Our target is a DUF309 domain-containing protein from a Leptospiraceae bacterium, and we may be looking at just one domain of it. The site is mostly helical, with nonpolar side chains lying among polar and charged ones.

Here is the target: MQGGDQSPIPRPSPFELERFARAINAQQFYEAHEILEEAWIALGRPRPSFVQGLVQLAAGLEQLKRNNTFGARTLTQRGLENCSLDPSGLPGPAYRFLQEMKEYAEAGFQGPYPEIRHETSSD

And here is our starting nanobody: QVQLVESGGGLVQAGGSLRLSCAASGIGLFIFNMAWYRQDPGKQRALVARIGPLGTTNYDDSVKGRFTISRDNAKNTVHLQMNSLKPEDTAVYYCNAGLLLPSGQYWGQGTQVTVSS

The predicted pose of the binder on its target:
Amino acid sequence: MQGGDQSPIPRPSPFELERFARAINAQQFYEAHEILEEAWIALGRPRPSFVQGLVQLAAGLEQLKRNNTFGARTLTQRGLENCSLDPSGLPGPAYRFLQEMKEYAEAGFQGPYPEIRHETSSD
Amino acid sequence: QVQLVESGGGLVQAGGSLRLSCAASGIGLFIFNMAWYRQDPGKQRALVARIGPLGTTNYDDSVKGRFTISRDNAKNTVHLQMNSLKPEDTAVYYCNAGLLLPSGQYWGQGTQVTVSS
């Protein structure tokens, strides 16, 4: 197999992504936003980027927690767009989380907050 | 640059089948609602079939049992299997990808389907 990659693709560390996921699952959305916003800044604020997309999704969930469904929907739309335009660095569990966020927002944010889960053995 | 490209249209006899394909570049389809719309001359586009990111489908009543929409997120494609075609299925068919808001929609350029009696 021939290696074609001459330089690393800049992305958050696995540790930063795990911290983000734990914050999302604990409904600490402002903290989740801060974790990846710091990573995004350190990466040079790439645009479009999945990192910015995840930051926007966390911000959307925070707006929802604060009863601002207009803001939540707008930020969710923007976050999903960024992730769809730059999907290559997304960790595996994030793919299902993004699909669930899309369905959650489309259904009017009904029910419990989506969570970032490990793949099940049935996958 | 985002692009949706349809293929698989053409001329077919009534009772025949066609398989339309839609391939995307510049965007990952895995979170989009994907749909096929049709347009008759002088009319607005009408929904034919829709498939959500988790696989839920919805069909116009006129095509239920004859058409099947499917998606392949790994290949970044969506398909419409059109069986038992009728002359009234003649139209230009468009692939559509949508998120939550109208600003998050993408369209292909369309592919002609013509069903002769």

All the structures and binding outcomes here are computational predictions, not measurements. Numbering runs sequentially along each chain, without an antibody scheme. Substitutions are always in the binder, and we compare each variant with the reference, the best design so far.

## Variant 1

We begin with p.Gly28Ala, p.Phe30His and p.Leu99Val. In CDR1, Gly28 shares a backbone hydrogen bond with target Ser84, while Phe30 lies against target Tyr95 and Leu98. In CDR3, Leu99 meets target Gln77, Leu80 and Glu81.

The modelled interface deteriorates sharply. No reliable pose emerges, so we have no new contacts to explain why.

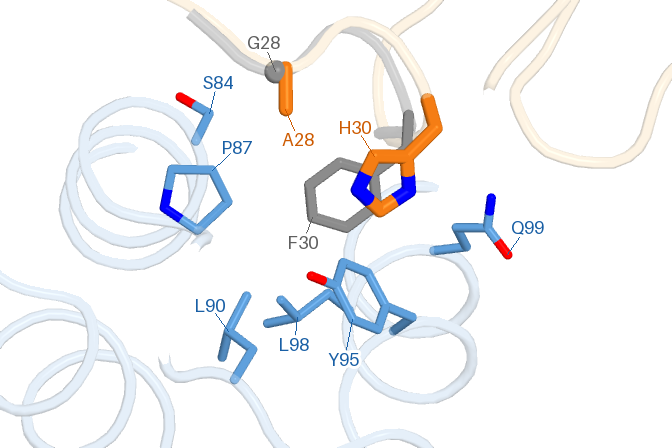
p.Phe30His and p.Gly28Ala overlaid on the reference pose near target Ser84 and Tyr95, with old side chains gray, new ones orange and target residues blue. In every panel, a dashed line is a polar contact in that particular model; the text counts only contacts that most of the models share.

## Variant 2

Take p.Gly28Ala and p.Phe30His again, now with p.Pro53Ser. Pro53, in CDR2, rests on target Gln99 and Glu103.

This variant ranks higher and becomes the reference. Ala28 keeps the backbone bond and reaches target Pro87, His30 stays on target Tyr95, and Ser53 hydrogen-bonds to target Gln99 and Lys102. Elsewhere, binder Tyr106 gains a bond to target Glu81. A small hydroxyl plausibly suits this polar patch, though the substitutions share the credit.

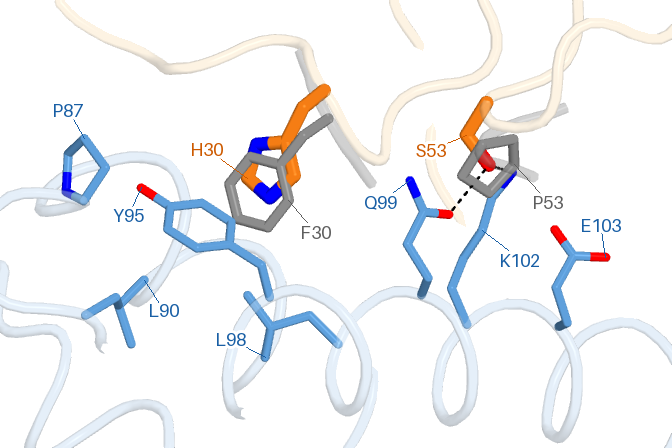
p.Phe30His and p.Pro53Ser with target Tyr95, Gln99 and Lys102.

## Variant 3

Next come p.Asn33Phe, p.Ser53Val and p.Leu99Ile. Asn33 hydrogen-bonds to target Lys102 and Glu106, Ser53 to target Gln99 and Lys102, and Leu99 covers target Leu80.

We get a much poorer predicted binder, with no dependable placement. Neither phenylalanine nor valine can replace those side-chain bonds, which may be the trouble.

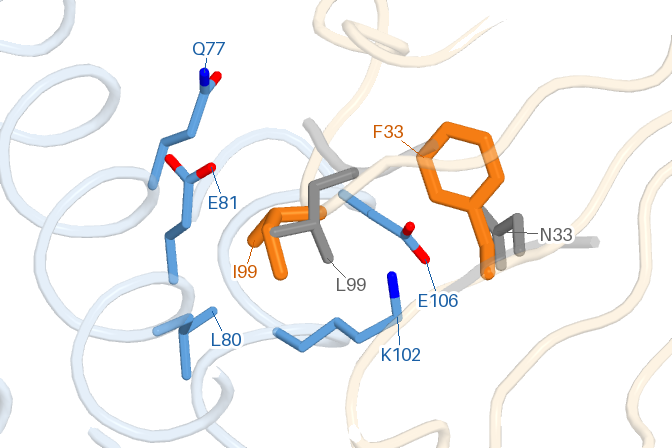
p.Leu99Ile and p.Asn33Phe with target Leu80, Lys102 and Glu106.

## Variant 4

Here we combine p.Ala28Gly, p.Ser53Val and p.Gly104Ser. Ala28 touches target Pro87, Ser53 bonds to target Gln99 and Lys102, and Gly104 only grazes target Gln77.

The variant ranks far lower. Val53 touches serine's partners without bonding to them, and the Pro87 contact disappears. Ser104 bonds to target Gln77 and Glu81, but binder Tyr106 loses Glu81. The losses apparently outweigh the gains.

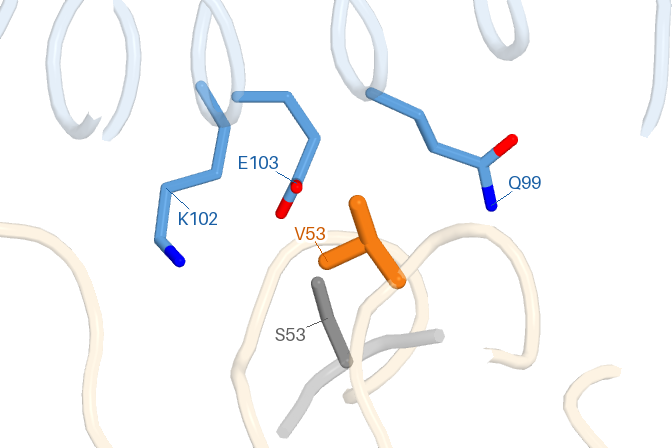
p.Ser53Val with target Gln99, Lys102 and Glu103.

## Variant 5

Now consider p.Ile27Ala, p.Leu99Tyr and p.Leu100Val. Ile27 sits on target Ser84 and Leu85, and Leu99 on target Leu80. Leu100 spans target Thr76, Gln77, Ala105 and Glu106.

This is expected to be a far weaker binder, and its position is uncertain. Shortening two nonpolar side chains while enlarging a third could spoil the fit.

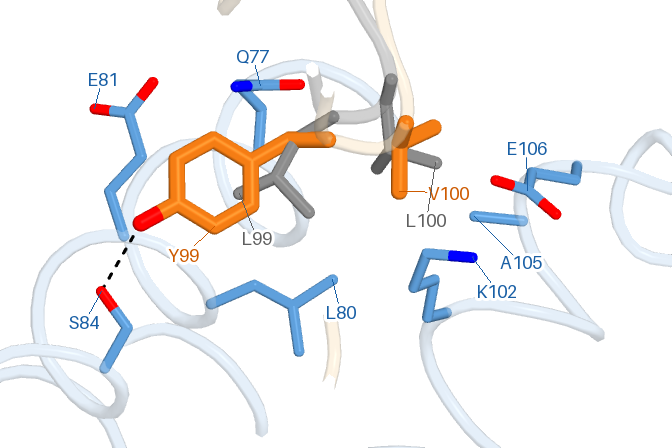
p.Leu100Val and p.Leu99Tyr with target Gln77, Leu80 and Ala105.

## Variant 6

The substitutions are p.Leu54Phe, p.Leu100Ile and p.Tyr106Ala. Leu54 leans on target Gln99 and Glu103, Leu100 reaches from target Thr76 to Glu106, and Tyr106 bonds to target Glu81.

Together they are predicted to impair binding severely, leaving no trustworthy pose. Alanine cannot make tyrosine's bond, but this variant alone cannot assign blame.

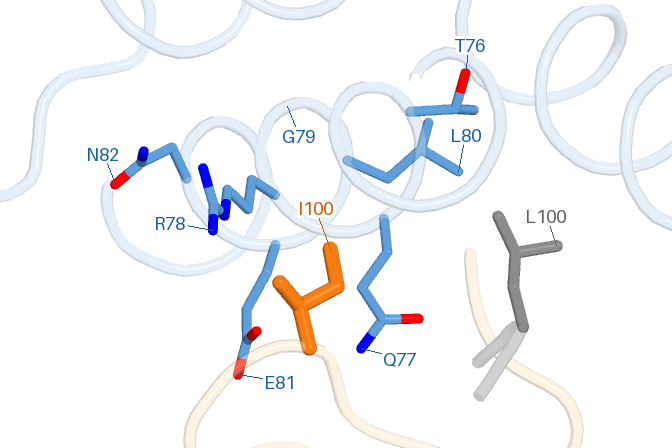
p.Leu100Ile overlaid on the reference pose beside target Thr76, Gln77 and Leu80.

## Variant 7

What about p.Leu54Phe and p.Leu100Ile alone, replacing those same two leucines?

The ranking is essentially unchanged, and we keep the reference. Phe54 adds a contact with target Arg96, while Ile100 covers much the same surface as leucine. This comparison isolates p.Tyr106Ala as the damaging substitution in variant 6, perhaps through loss of the Glu81 bond or of the ring's support for CDR3.

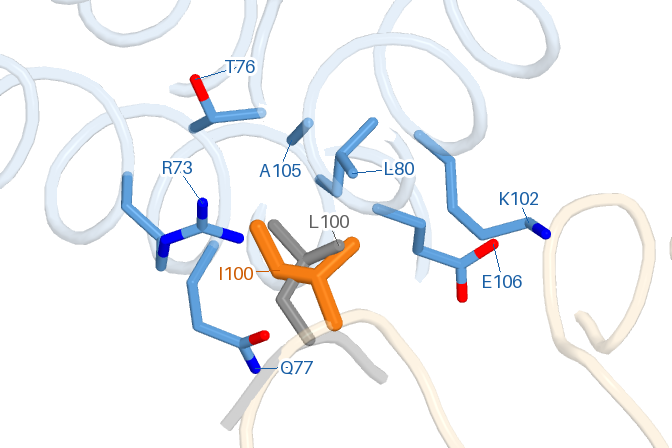
p.Leu100Ile with target Arg73, Gln77, Lys102 and Ala105.

## Variant 8

We turn to p.Gly26Leu, p.Asn33Trp and p.Leu101Tyr. Gly26 brushes target Leu85, Asn33 bonds to target Lys102 and Glu106, and Leu101 lies along target Arg73 and Gln77.

The modelled interface deteriorates badly. Leu26 adds little, Trp33 hardly meets asparagine's partners, and Tyr101 trades leucine's contacts for a backbone bond to target Glu106. Binder Ser53 also loses its bond to target Lys102, suggesting that the added bulk disrupts this polar network.

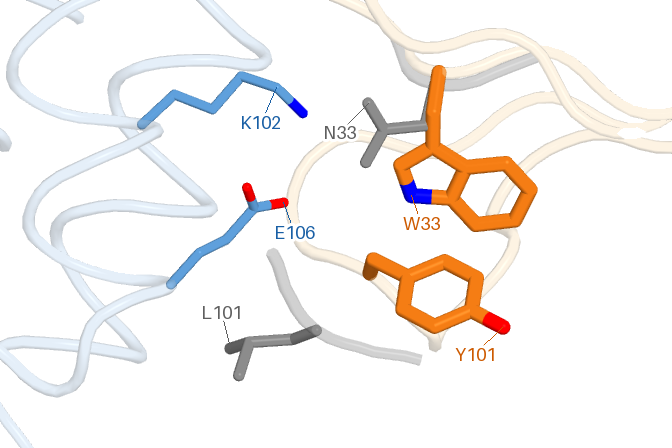
p.Leu101Tyr and p.Asn33Trp near target Lys102 and Glu106, with the old binder overlaid on the new pose.

## Variant 9

Here are p.Ile27Val, p.Ala28Leu and p.Leu54Glu. Ile27 contacts target Ser84 and Leu85, Ala28 target Pro87, and Leu54 target Gln99 and Glu103.

The result is a poorer predicted binder. Val27 keeps its partners, but Leu28 loses Pro87, and binder Tyr106 loses its bond to target Glu81. Glu54 puts negative charge near target Glu103, although we cannot separate any repulsion from those losses.

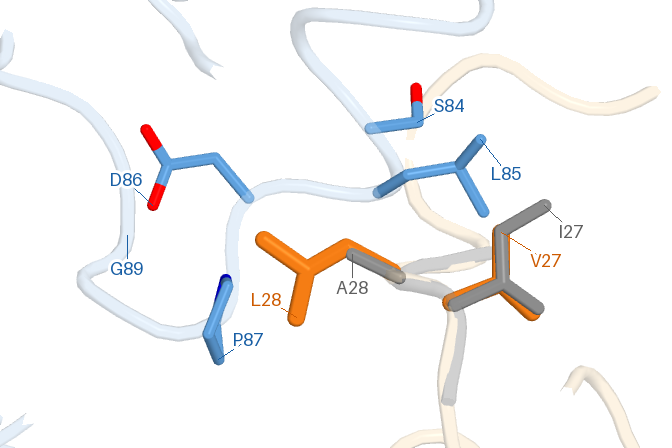
p.Ala28Leu and p.Ile27Val with target Ser84, Leu85 and Pro87.

## Variant 10

This variant carries p.Ala28Gly, p.Asn33Leu and p.Leu99Thr. The outgoing residues touch, respectively, target Ser84 and Pro87, Lys102 and Glu106, and Gln77, Leu80 and Glu81.

It ranks far lower and cannot be placed with confidence. Leucine is about asparagine's size but lacks its amide, so lost polar bonding is one possible cause.

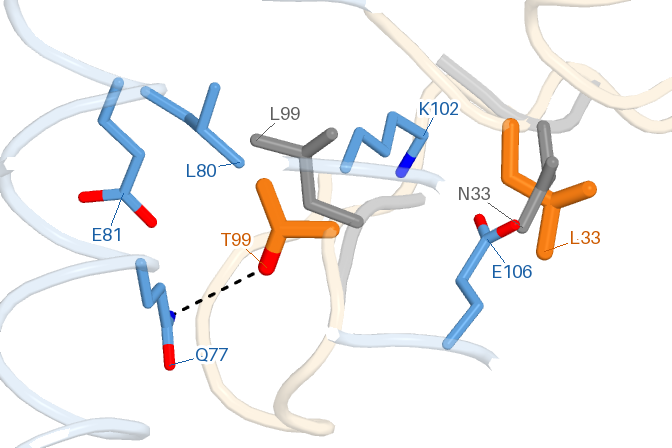
p.Leu99Thr and p.Asn33Leu with target Leu80, Lys102 and Glu106.

## Variant 11

Now we try p.Ala28His, p.Ile31Leu and p.Leu100Arg. Ala28 adjoins target Pro87, Ile31 nestles against target Leu80 and Leu98, and Leu100 contacts target Thr76 and Ala105, among others.

A much weaker binder is expected, and the pose is unresolved. Arginine may sit badly near target Arg73 and Lys102, but the other substitutions could also matter.

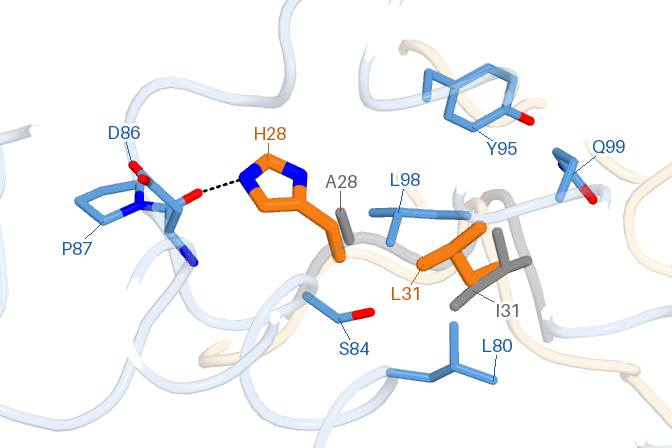
p.Ile31Leu and p.Ala28His with target Leu80, Pro87 and Leu98.

## Variant 12

Consider p.Phe32Leu with p.Gln105Glu. Phe32 rests on target Ser84, while Gln105 has no consistent partner.

The modelled interface improves, and we carry both forward. Leu32 makes only glancing contact, but Glu105 hydrogen-bonds to target Gln77, whose amide suits a carboxylate. Binder Leu99 gains a backbone bond to target Lys102, and binder Leu100 picks up target Arg73 and Leu80. A better-seated CDR3 may outweigh the losses, which include Ala28 on target Pro87 and the Ser53 bond to target Lys102.

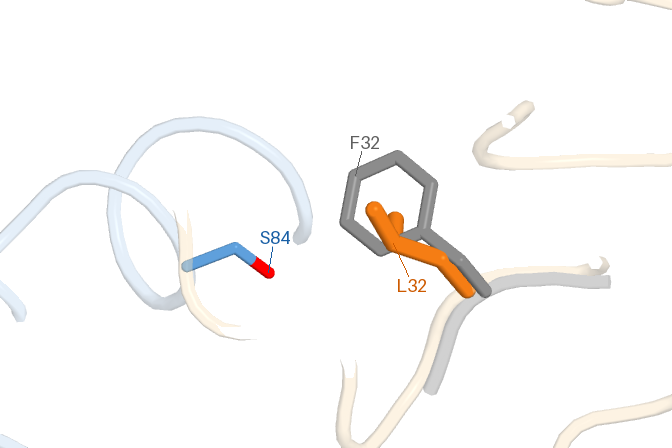
p.Phe32Leu beside target Ser84.

## Variant 13

Within CDR3 we make p.Leu100Ile, p.Glu105Arg and p.Tyr106Phe. Leu100 lies across target Leu80 and Ala105, Glu105 bonds to target Gln77, and Tyr106 to target Glu81.

The combination is predicted to impair binding greatly and yields no credible pose. Ile100 is tolerated in variant 7, so suspicion falls more on the charge reversal or the missing hydroxyl.

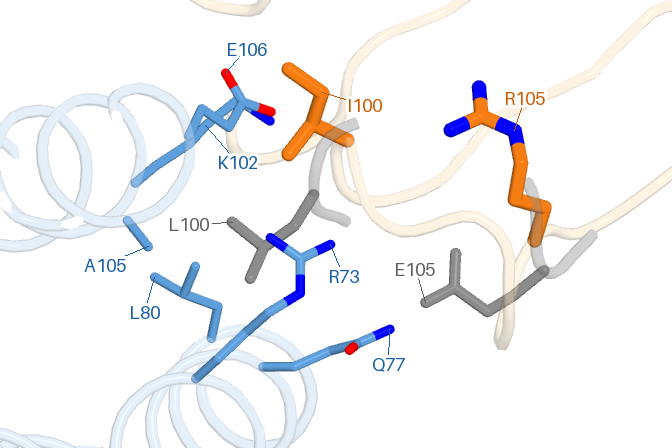
p.Leu100Ile and p.Glu105Arg overlaid on the reference pose near target Arg73, Gln77 and Leu80.

## Variant 14

Our next pair is p.Ile31Met and p.Leu54Tyr. Ile31 touches target Leu80, Leu98 and Gln99, and Leu54 touches target Gln99 and Glu103.

This one ranks much lower. Tyr54 gains hydrogen bonds to target Glu103 and the Gln99 backbone, but Met31 loses target Leu80. Binder Ala28 and Ser53 lose their bonds to target Ser84 and Gln99. The new bonds seem to come at the expense of the wider fit.

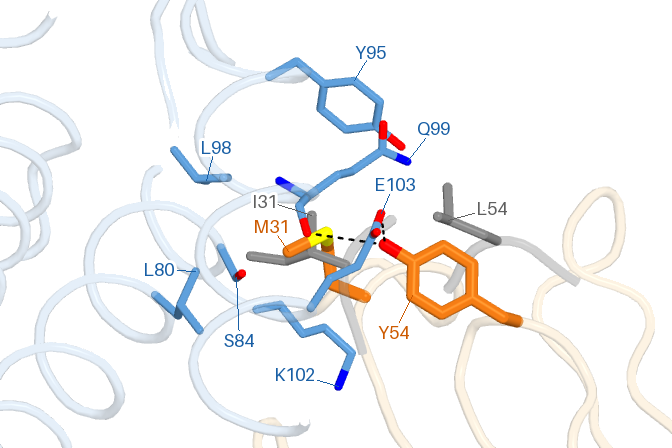
p.Ile31Met and p.Leu54Tyr with target Leu80, Leu98, Gln99 and Glu103.

## Variant 15

Take p.Asn33Gln and p.Ser53Lys. Asn33 bonds to target Lys102 and Glu106, while Ser53 bonds to target Gln99 and touches Lys102.

We obtain a far poorer predicted binder with no settled orientation. Both replacements are polar but longer, and lysine could repel target Lys102, so polarity alone seems insufficient.

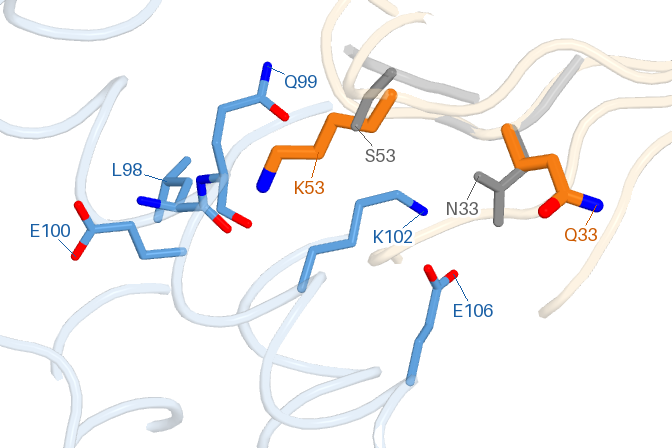
p.Ser53Lys and p.Asn33Gln overlaid on the reference pose near target Gln99, Lys102 and Glu106.

## Variant 16

Now come p.Leu54Asp, p.Leu99Val and p.Gly104Ser. Leu54 contacts target Gln99 and Glu103, Leu99 contacts target Gln77, Leu80 and Glu81, and Gly104 has no regular partner.

This is expected to be a stronger binder and becomes the reference. Val99 preserves leucine's contacts, and binder Ala28 regains target Pro87. Yet Ser104 finds no lasting partner, and Asp54 sits near the like-charged target Glu103, so the contacts do not really explain the gain. Val99 and Ser104 each appear in earlier, lower-ranked variants, suggesting that context matters.

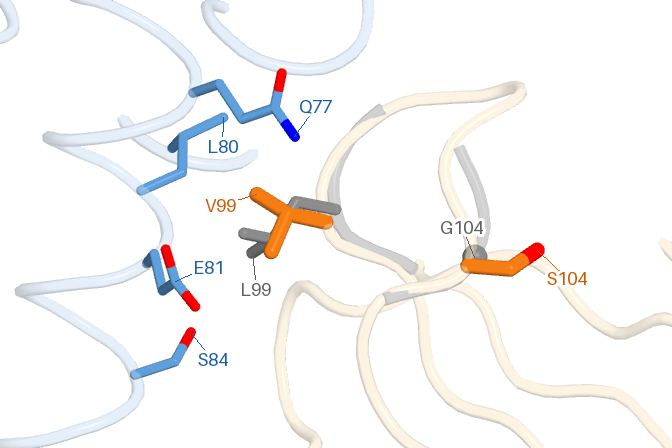
p.Leu99Val and p.Gly104Ser with target Gln77, Leu80 and Glu81.

## Variant 17

In CDR1 we make p.Gly26Leu and p.Ile27Asp. Gly26 skims target Leu85, and Ile27 lies against target Ser84 and Leu85.

The modelled interface deteriorates steeply, and the placement becomes unreliable. A carboxylate is probably a poor neighbor for that leucine, though losing a flexible glycine may also contribute.

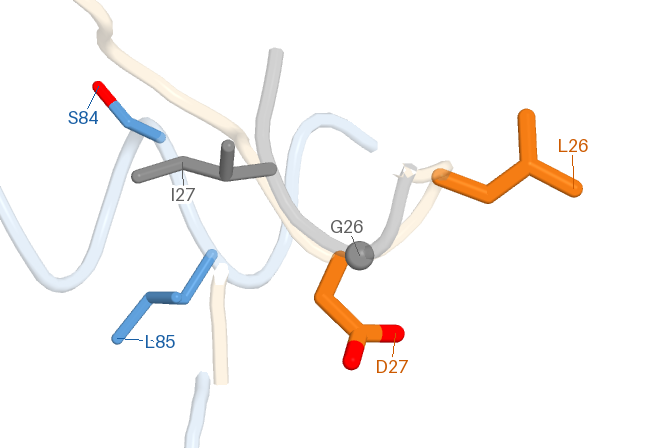
p.Ile27Asp and p.Gly26Leu overlaid on the reference pose beside target Ser84 and Leu85.

## Variant 18

Here we have p.His30Ile, p.Ile31Ser and p.Ser53Leu. His30 rests on target Leu90 and Tyr95, Ile31 on target Leu80, Tyr95, Leu98 and Gln99, and Ser53 bonds to target Gln99.

The variant ranks far lower, without a convincing pose. It puts a polar residue on a largely nonpolar patch and a nonpolar one on a polar patch, a plausible double mismatch.

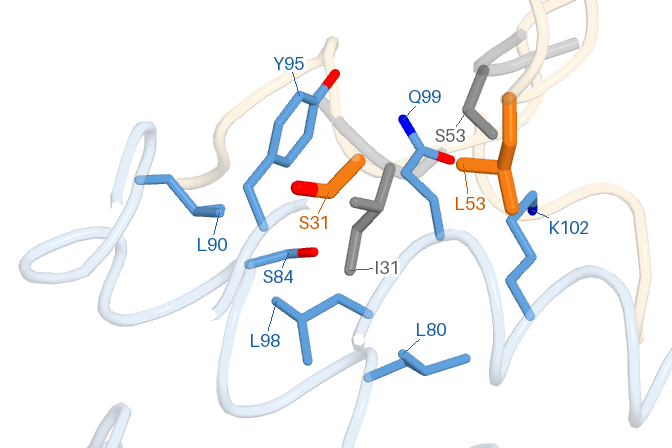
p.Ile31Ser and p.Ser53Leu overlaid on the reference pose near target Leu80, Leu98 and Gln99.

## What the predictions favor

The best design is variant 16, which ranks far above the start and has a confidently modelled interface. It carries p.Gly28Ala, p.Phe30His, p.Phe32Leu, p.Pro53Ser, p.Leu54Asp, p.Leu99Val, p.Gly104Ser and p.Gln105Glu.

Its sequence is: QVQLVESGGGLVQAGGSLRLSCAASGIALHILNMAWYRQDPGKQRALVARIGSDGTTNYDDSVKGRFTISRDNAKNTVHLQMNSLKPEDTAVYYCNAGVLLPSSEYWGQGTQVTVSS

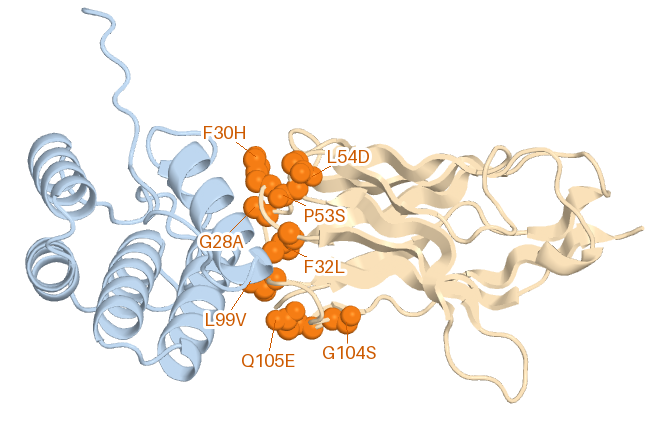
The final complex, with the target pale blue, the binder pale orange and side chains that differ from the start as orange spheres.

So what does this target want? The predictions favor aliphatic side chains on its nonpolar patches: binder Ile27 on target Leu85, and binder Ile31, Val99 and Leu100 around target Leu80. At the edge, they favor a small Ala28 beside target Pro87 and the His30 ring on target Tyr95.

The polar surface appears to want well-matched hydrogen bonds: binder Asn33 to target Lys102 and Glu106, Ser53 to target Gln99, Glu105 to target Gln77, and Tyr106 to target Glu81. Binder position 54 seems less demanding, since leucine, phenylalanine and aspartate all occur in designs that hold or improve their rank.

Most substitutions come in groups, so the warnings are largely inferences. The predictions argue against larger or nonpolar residues at binder positions 33 and 53, small or polar ones at 27 and 31, arginine at 100 or 105, and, most directly, cutting Tyr106 back to alanine.